The target is a DUF1707 domain-containing protein from Streptomyces.

Target sequence: MADEQDVPTERGLLRVSDAEREAAAGRLQAAVGEGRLSLEELDRRVAALYAARTRGEMEAVTADLPVEATPKSLRIHRVKSLSRIDGRWQVPAVLTVDCYDALVRLDFRQAAFVHPEVRIELSATKSLLRLRLPPGAVVDANGLVFHKAFVRNRVRPAKGVPGGARFVVTGQLVKGMLILR

Starting nanobody, numbered sequentially along the chain: QVQLQQSGGGLVQAGGSLRLSCAASGRSFGSYIMGWFRQAPGKEREFVGGIHGPDGSTTYADSVRGRFTISRDDAKATVYLQMNSLKPEDTAVYYCATARLEDFDAFFDGALIWGQGTQVTVSS

This is the structural model for those sequences.
């Protein structure tokens, strides 16, 4: 019997979002500035990027470029605990928050941002979450689904702080509360 | 303003059990999150566990998980801390504390309404 331990994953077949394409385009542009790609090669790869329909196709476009030391994503998993992250922590482009029976505070006010947009993917059950956002932050929580839960968005536009960090909150919140500000 | 009255506590041998109570004065109990903290001699006050949300969801510190249980009697406006399998390191003054549900952030900052404290001593 042949050894079949390396079964291909389904992850490369996932469909690509427009935001994912834009992030990858930014990496290609940075590579030109670093001298890793020519402008002609940039044009070809951007065209391939916007033609890609799956994650595997998109990842192939940037596969030969270095992966930055700063992680692309961070997963926070909390169960039946009270925890906080604050100070000068590194916030990646994607933050996944899984919690159950937890009280969680994420304080972004002194954080270092890898990208101007932070995608927060929530899977929170019976949990109370507070996101303290920096001045000038804007929040799009339209993709958040909730059941027997409250979302209190107290983020206000900050005059004179254009282009503040953008937070996109998606996922689900069941039997709990999310406070933004 | 809500006031908290604690009862229970005392001296118990290691391996034993003890139940603490915390009664809230006031009208509504369901709009508050309740928690238990403890402070051992020479140490900072630390979170033990809490009960929150309309369905009474509970959260515990790792050091007490599986040994301590928090419950709530809404009719009596009382929260209980059942402590089982007690160890000498559980010796501390135990405090109940509360904040309005929408102000649960106070559990991180200590801006809570505090009970008077109850001594628990676990002998070896």

All structures and binding effects here are computed, not measured, and may be mistaken.

The first mutant puts valine in place of Phe108 in the nanobody's CDR3. The phenylalanine lies against target strand residues Leu82, Ser83, Arg84, Leu103, Val104 and Arg105, and makes a backbone hydrogen bond to Arg84. The model says valine greatly weakens the interface. It finds no reliable placement for the mutant, perhaps because valine is too small to cover that patch. The starting sequence remains the working design.

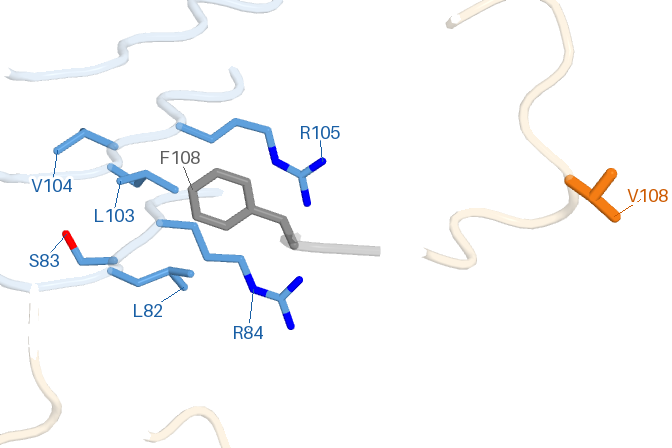
Valine (orange) overlaid on the binder's Phe108 (gray), with target residues including Leu82, Arg84 and Leu103 in blue. Only one of the repeated predictions is pictured each time, with dashes for its possible hydrogen bonds; the text follows the consensus of the predictions, so the two can differ.

Next come aspartate in place of the binder's Leu101, a CDR3 residue touching target Leu128 and Met177, and glutamine in place of Phe108. Swapping these in is predicted to leave a much weaker binder. The complex is too uncertain to read, but both mutations put polar groups on largely greasy surfaces, so either could be responsible.

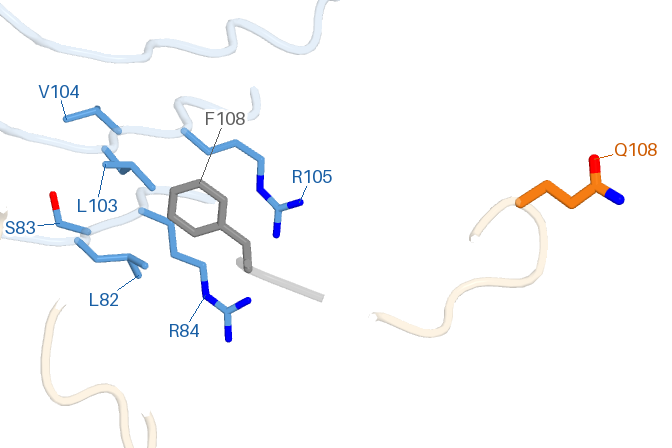
Glutamine overlaid on Phe108, near target Leu82, Leu103 and Arg105.

Another mutant has phenylalanine in place of Leu101 and arginine in place of Ser57. That CDR2 serine hydrogen-bonds to the target's Asp101 and touches its Lys126. The pair is predicted to be strongly unfavorable for binding. No clear binding geometry emerges, and while both new side chains may be too bulky, their effects can't be separated.

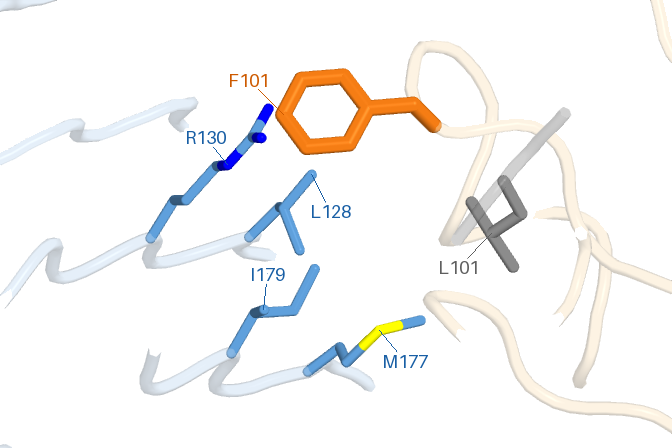
Phenylalanine in place of Leu101, with target Leu128, Arg130, Met177 and Ile179.

Also in CDR2, glutamate goes in place of Asp55 and leucine in place of Thr58. The aspartate only grazes target Lys126 and Lys175, as the threonine does target Lys80 and Asp101. Think of this pair as a predicted upgrade to binding. Glu55 now rests against both lysines, while Leu58 stays marginal and Ser57 loses touch with Lys126. The longer acid plausibly reaches the positive charges better, though it isn't tested alone here. Both mutations enter the working design.

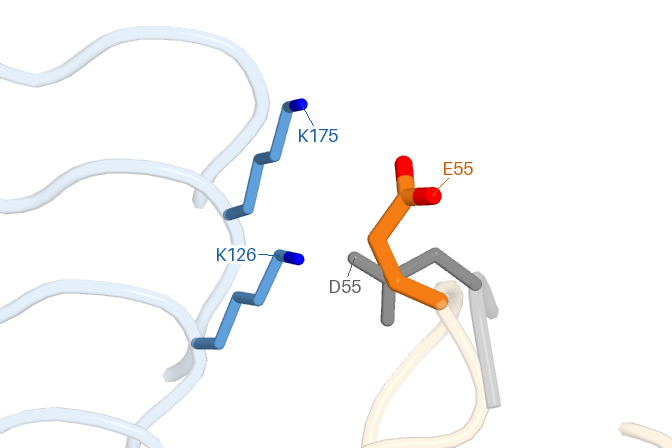
Glutamate in place of Asp55, with target Lys126 and Lys175.

Consider methionine in place of Phe108, together with glutamate in place of Asp105, the CDR3 acid that forms salt bridges with target Arg105, Arg130 and Arg132. Relative to the working design, predicted affinity drops sharply. The model can't settle on a pose, so it offers no contacts to show which mutation matters.

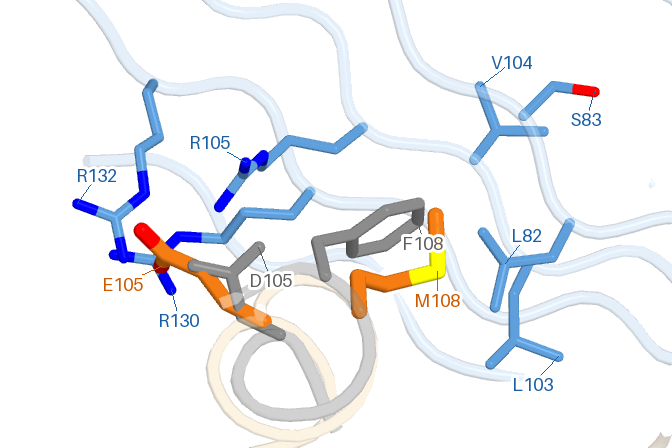
Methionine and glutamate overlaid on Phe108 and Asp105, near target Leu82, Leu103, Arg105, Arg130 and Arg132.

Now take tryptophan in place of His52, a CDR2 residue that meets target Asp101, Leu103 and Leu128. This mutant's predicted affinity is higher than the working design's. Tryptophan keeps those partners and adds target Ala102, although Ser57 no longer presses against Asp101. The larger ring probably buries more of the leucine-rich surface, and it is carried forward.

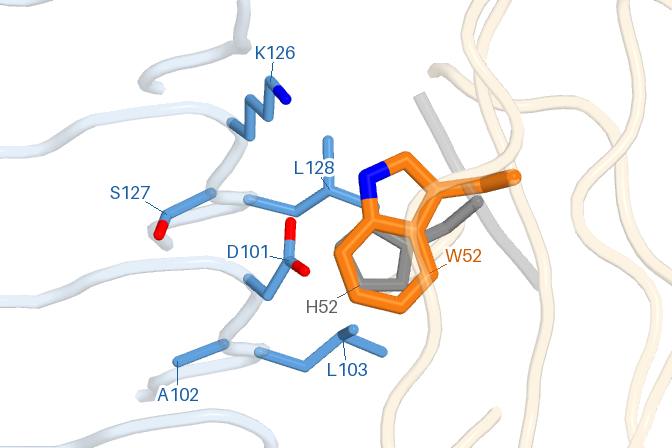
Tryptophan in place of His52, with target Asp101, Ala102, Leu103 and Leu128.

The next mutant has aspartate in place of Gly56, which has no lasting target contact, and threonine back in place of Leu58, which skims target Lys80 and Asp101. The model says the pair strengthens the interface. Asp56 makes no steady contact either, but Thr58 gains a backbone hydrogen bond to Lys80. The binder's Thr59 trades its hydrogen bond to the target's Asp101 backbone for bonds to the Lys80 and Ser81 backbone, and its Glu102 pairs with target Arg152. A better-seated CDR2 may explain the gain, though neither mutation can claim it alone. Both are kept.

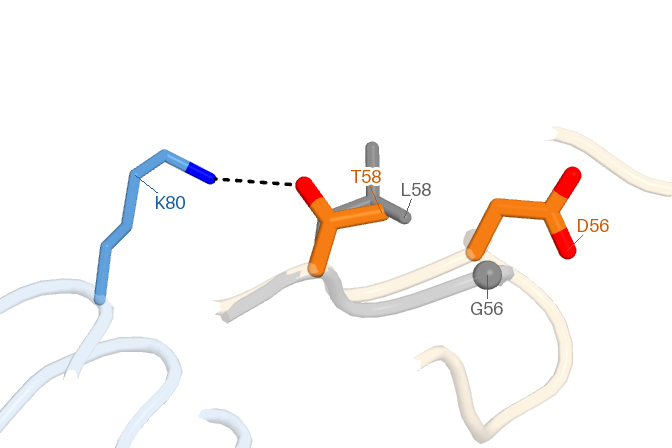
Threonine in place of Leu58 and aspartate in place of Gly56, with target Lys80.

Then come glycine in place of Glu55, by now salt-bridged to target Lys126 and Lys175, and arginine in place of Ser57, which still bonds to target Asp101. Swapping in both is expected to make a far weaker binder. There is no dependable pose, but removing an acid and adding a base beside the target's lysines is a plausible electrostatic cost.

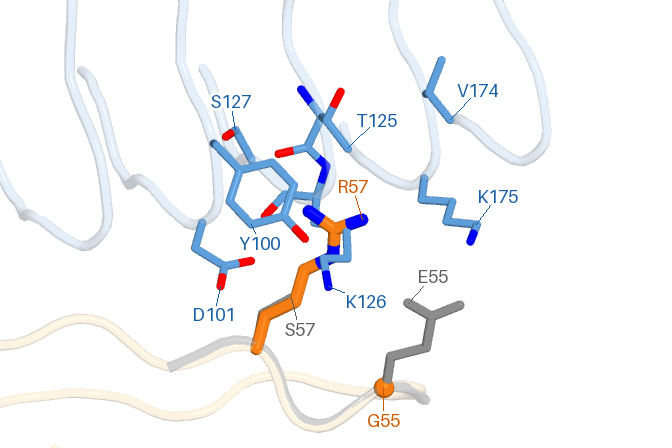
Glycine and arginine overlaid on Glu55 and Ser57, near target Asp101, Lys126 and Lys175.

In CDR3, isoleucine goes in place of Phe104 and valine in place of Phe107. Phe104 spans target Leu128, Leu129, Arg130, Met177 and Ile179, whereas Phe107 just brushes Leu82 and Leu103. Together the mutations are highly unfavorable for predicted binding. Ile104 loses Leu129 and Met177, and Val107 remains peripheral. Elsewhere, Glu55 loses its salt bridges, the binder's Ile33 leaves target Leu103, and its Arg65 comes near the like-charged target Lys80. Shrinking both side chains seems to unsettle the wider interface, despite some new packing by Asp105 and Phe108.

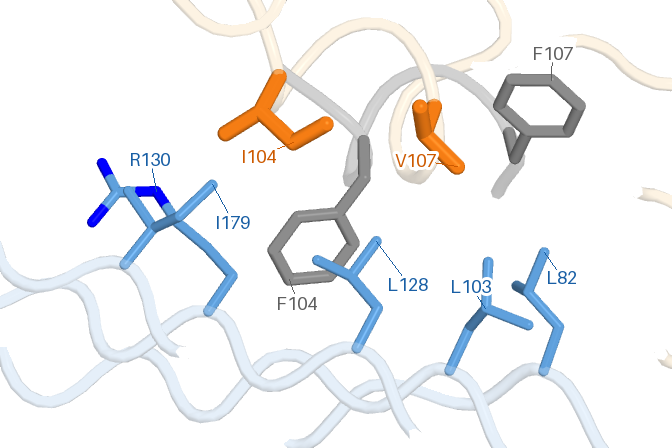
Isoleucine and valine in place of Phe104 and Phe107, with target Leu82, Leu103, Leu128, Arg130 and Ile179.

Glutamate in place of Asp105 returns on its own, at the site facing target Arg105, Arg130 and Arg132. Think of it as an upgrade to modelled binding. The salt bridges persist, and the side chain now lies along Arg105 as well as Arg130, so the extra length may give a snugger fit. This also points to Met108 as the likelier problem in the earlier pairing. Glu105 joins the working design.

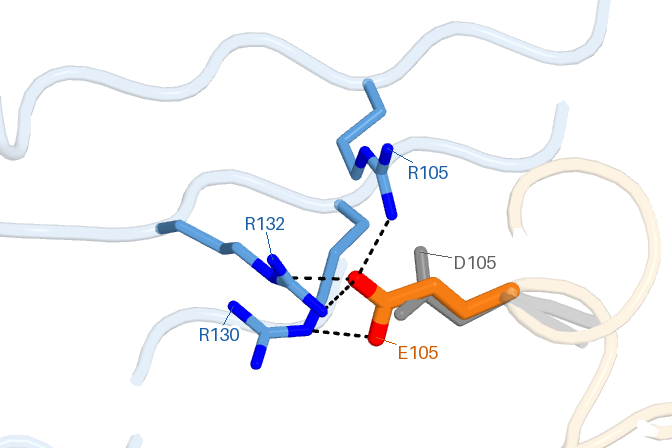
Glutamate in place of Asp105, with target Arg105, Arg130 and Arg132.

Consider aspartate in place of Glu55, the partner of target Lys126 and Lys175. Computed affinity falls far below that of the working design. Asp55 makes only glancing contact, and the salt bridges are gone. The charge is unchanged, so reach is the likely difference.

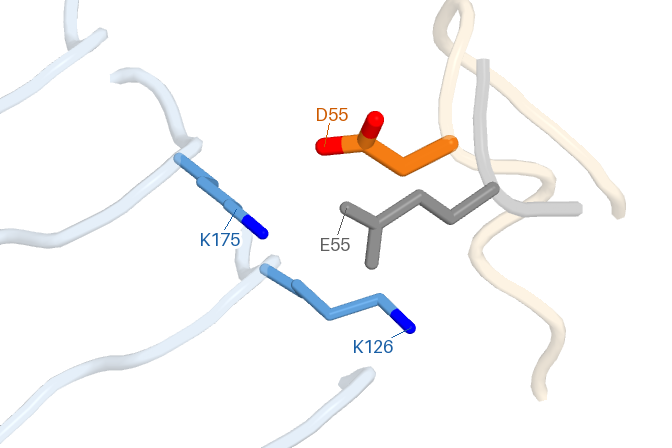
Aspartate in place of Glu55, with target Lys126 and Lys175.

Another mutant combines aspartate in place of Glu55 with proline in place of Ala111, a CDR3 residue with no regular target contact. Its predicted affinity is much lower than the working design's. Asp55 bridges to Lys175 but not Lys126, and Pro111 finds no steady partner. The shorter acid could account for the loss, leaving proline's effect unknown.

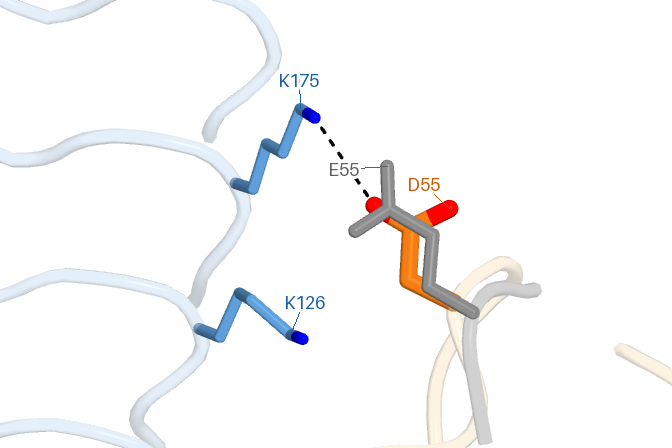
Aspartate in place of Glu55 in the Pro111 mutant, with target Lys126 and Lys175.

Next is valine in place of Trp52, whose ring covers target Asp101, Ala102, Leu103 and Leu128. The model says this severely weakens the interface. The nanobody adopts a different pose, with Val52 against target Phe150 and Arg152. Since both histidine and tryptophan support the original arrangement, a flat ring may matter more here than greasiness alone.

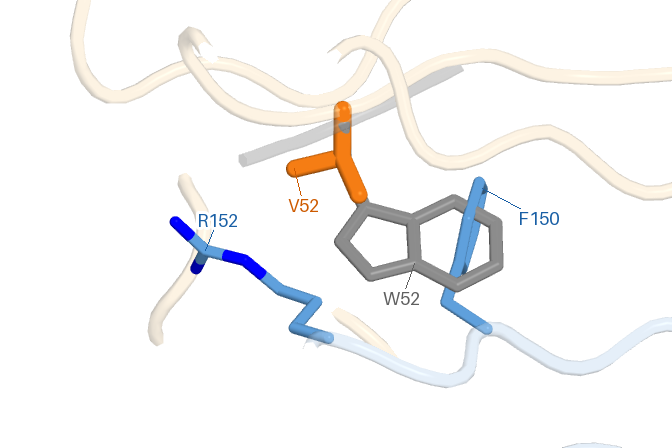
Valine in place of Trp52, with the earlier binder overlaid on the mutant's pose beside target Phe150 and Arg152.

Then there is tryptophan in place of Phe107, which lightly touches target Leu82 and Leu103. Swapping it in is predicted to leave a much weaker binder. No trustworthy pose appears, and such faint original contacts don't explain the drop. The larger ring might disturb the shape of CDR3.

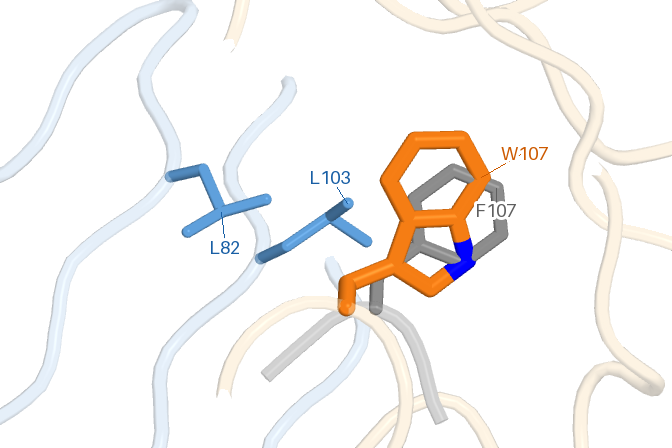
Tryptophan in place of Phe107, with target Leu82 and Leu103.

Aspartate in place of the lysine-binding Glu55 is also tried with leucine in place of Phe108, the ring lying across the target's strands. The combination is very unfavorable for predicted binding. Leu108 retains only Leu82 and Arg105 and loses the hydrogen bond to Arg84. Asp55 holds only Lys175, while Thr59 regains its bond to the target's Asp101 backbone. Both smaller side chains give up contacts, but Asp55 is costly by itself, so leucine's share is unclear.

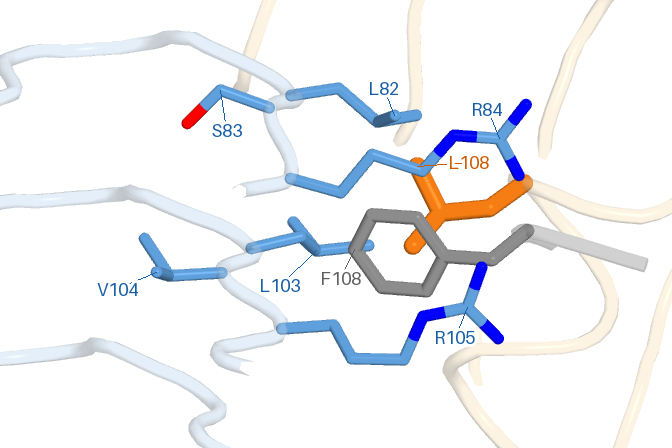
Leucine in place of Phe108, with target Leu82, Ser83, Arg84, Leu103, Val104 and Arg105.

The best design overall carries Trp52, Glu55, Asp56 and Glu105, with Thr58 restored. It is predicted to bind far better than the start, and its interface is modelled with confidence.

Final nanobody: QVQLQQSGGGLVQAGGSLRLSCAASGRSFGSYIMGWFRQAPGKEREFVGGIWGPEDSTTYADSVRGRFTISRDDAKATVYLQMNSLKPEDTAVYYCATARLEDFEAFFDGALIWGQGTQVTVSS

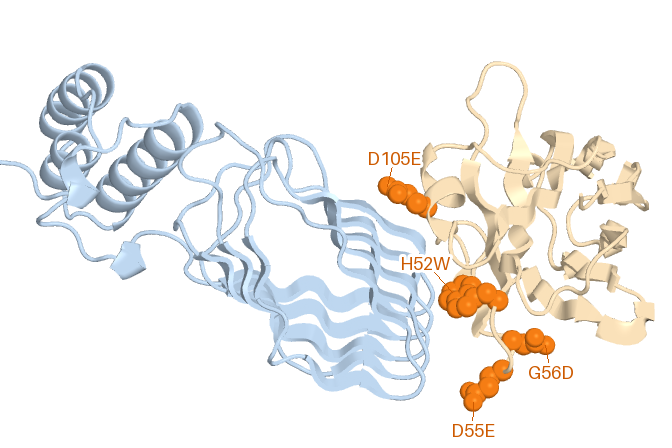
The final complex, with the target pale blue, the binder pale orange and side chains that differ from the start as orange spheres.

For this target, the predictions favor aromatic rings across the exposed strands. In the binder, that means Trp52 over target Leu103 and Leu128, Phe104 over Leu128, Met177 and Ile179, and Phe108 over Leu82 and Leu103, with the binder's Ile33, Phe47 and Leu101 adding hydrophobic support. They also favor acids long enough to reach the nearby positive charges: Glu55 for target Lys126 and Lys175, and Glu105 for target Arg105, Arg130 and Arg132. Small polar side chains suit binder positions 57 to 59, which hydrogen-bond to target Asp101, Lys80 and Ser81, while framework Tyr60 and Arg65 also hold the Lys80 backbone.

The clearest things to avoid in the binder are aspartate at 55, valine at 52 or 108, and tryptophan at 107. The predictions also lean against other replacements for Phe108, changes to Leu101, arginine at 57, and smaller side chains at 104 and 107, though those were tested only in combinations.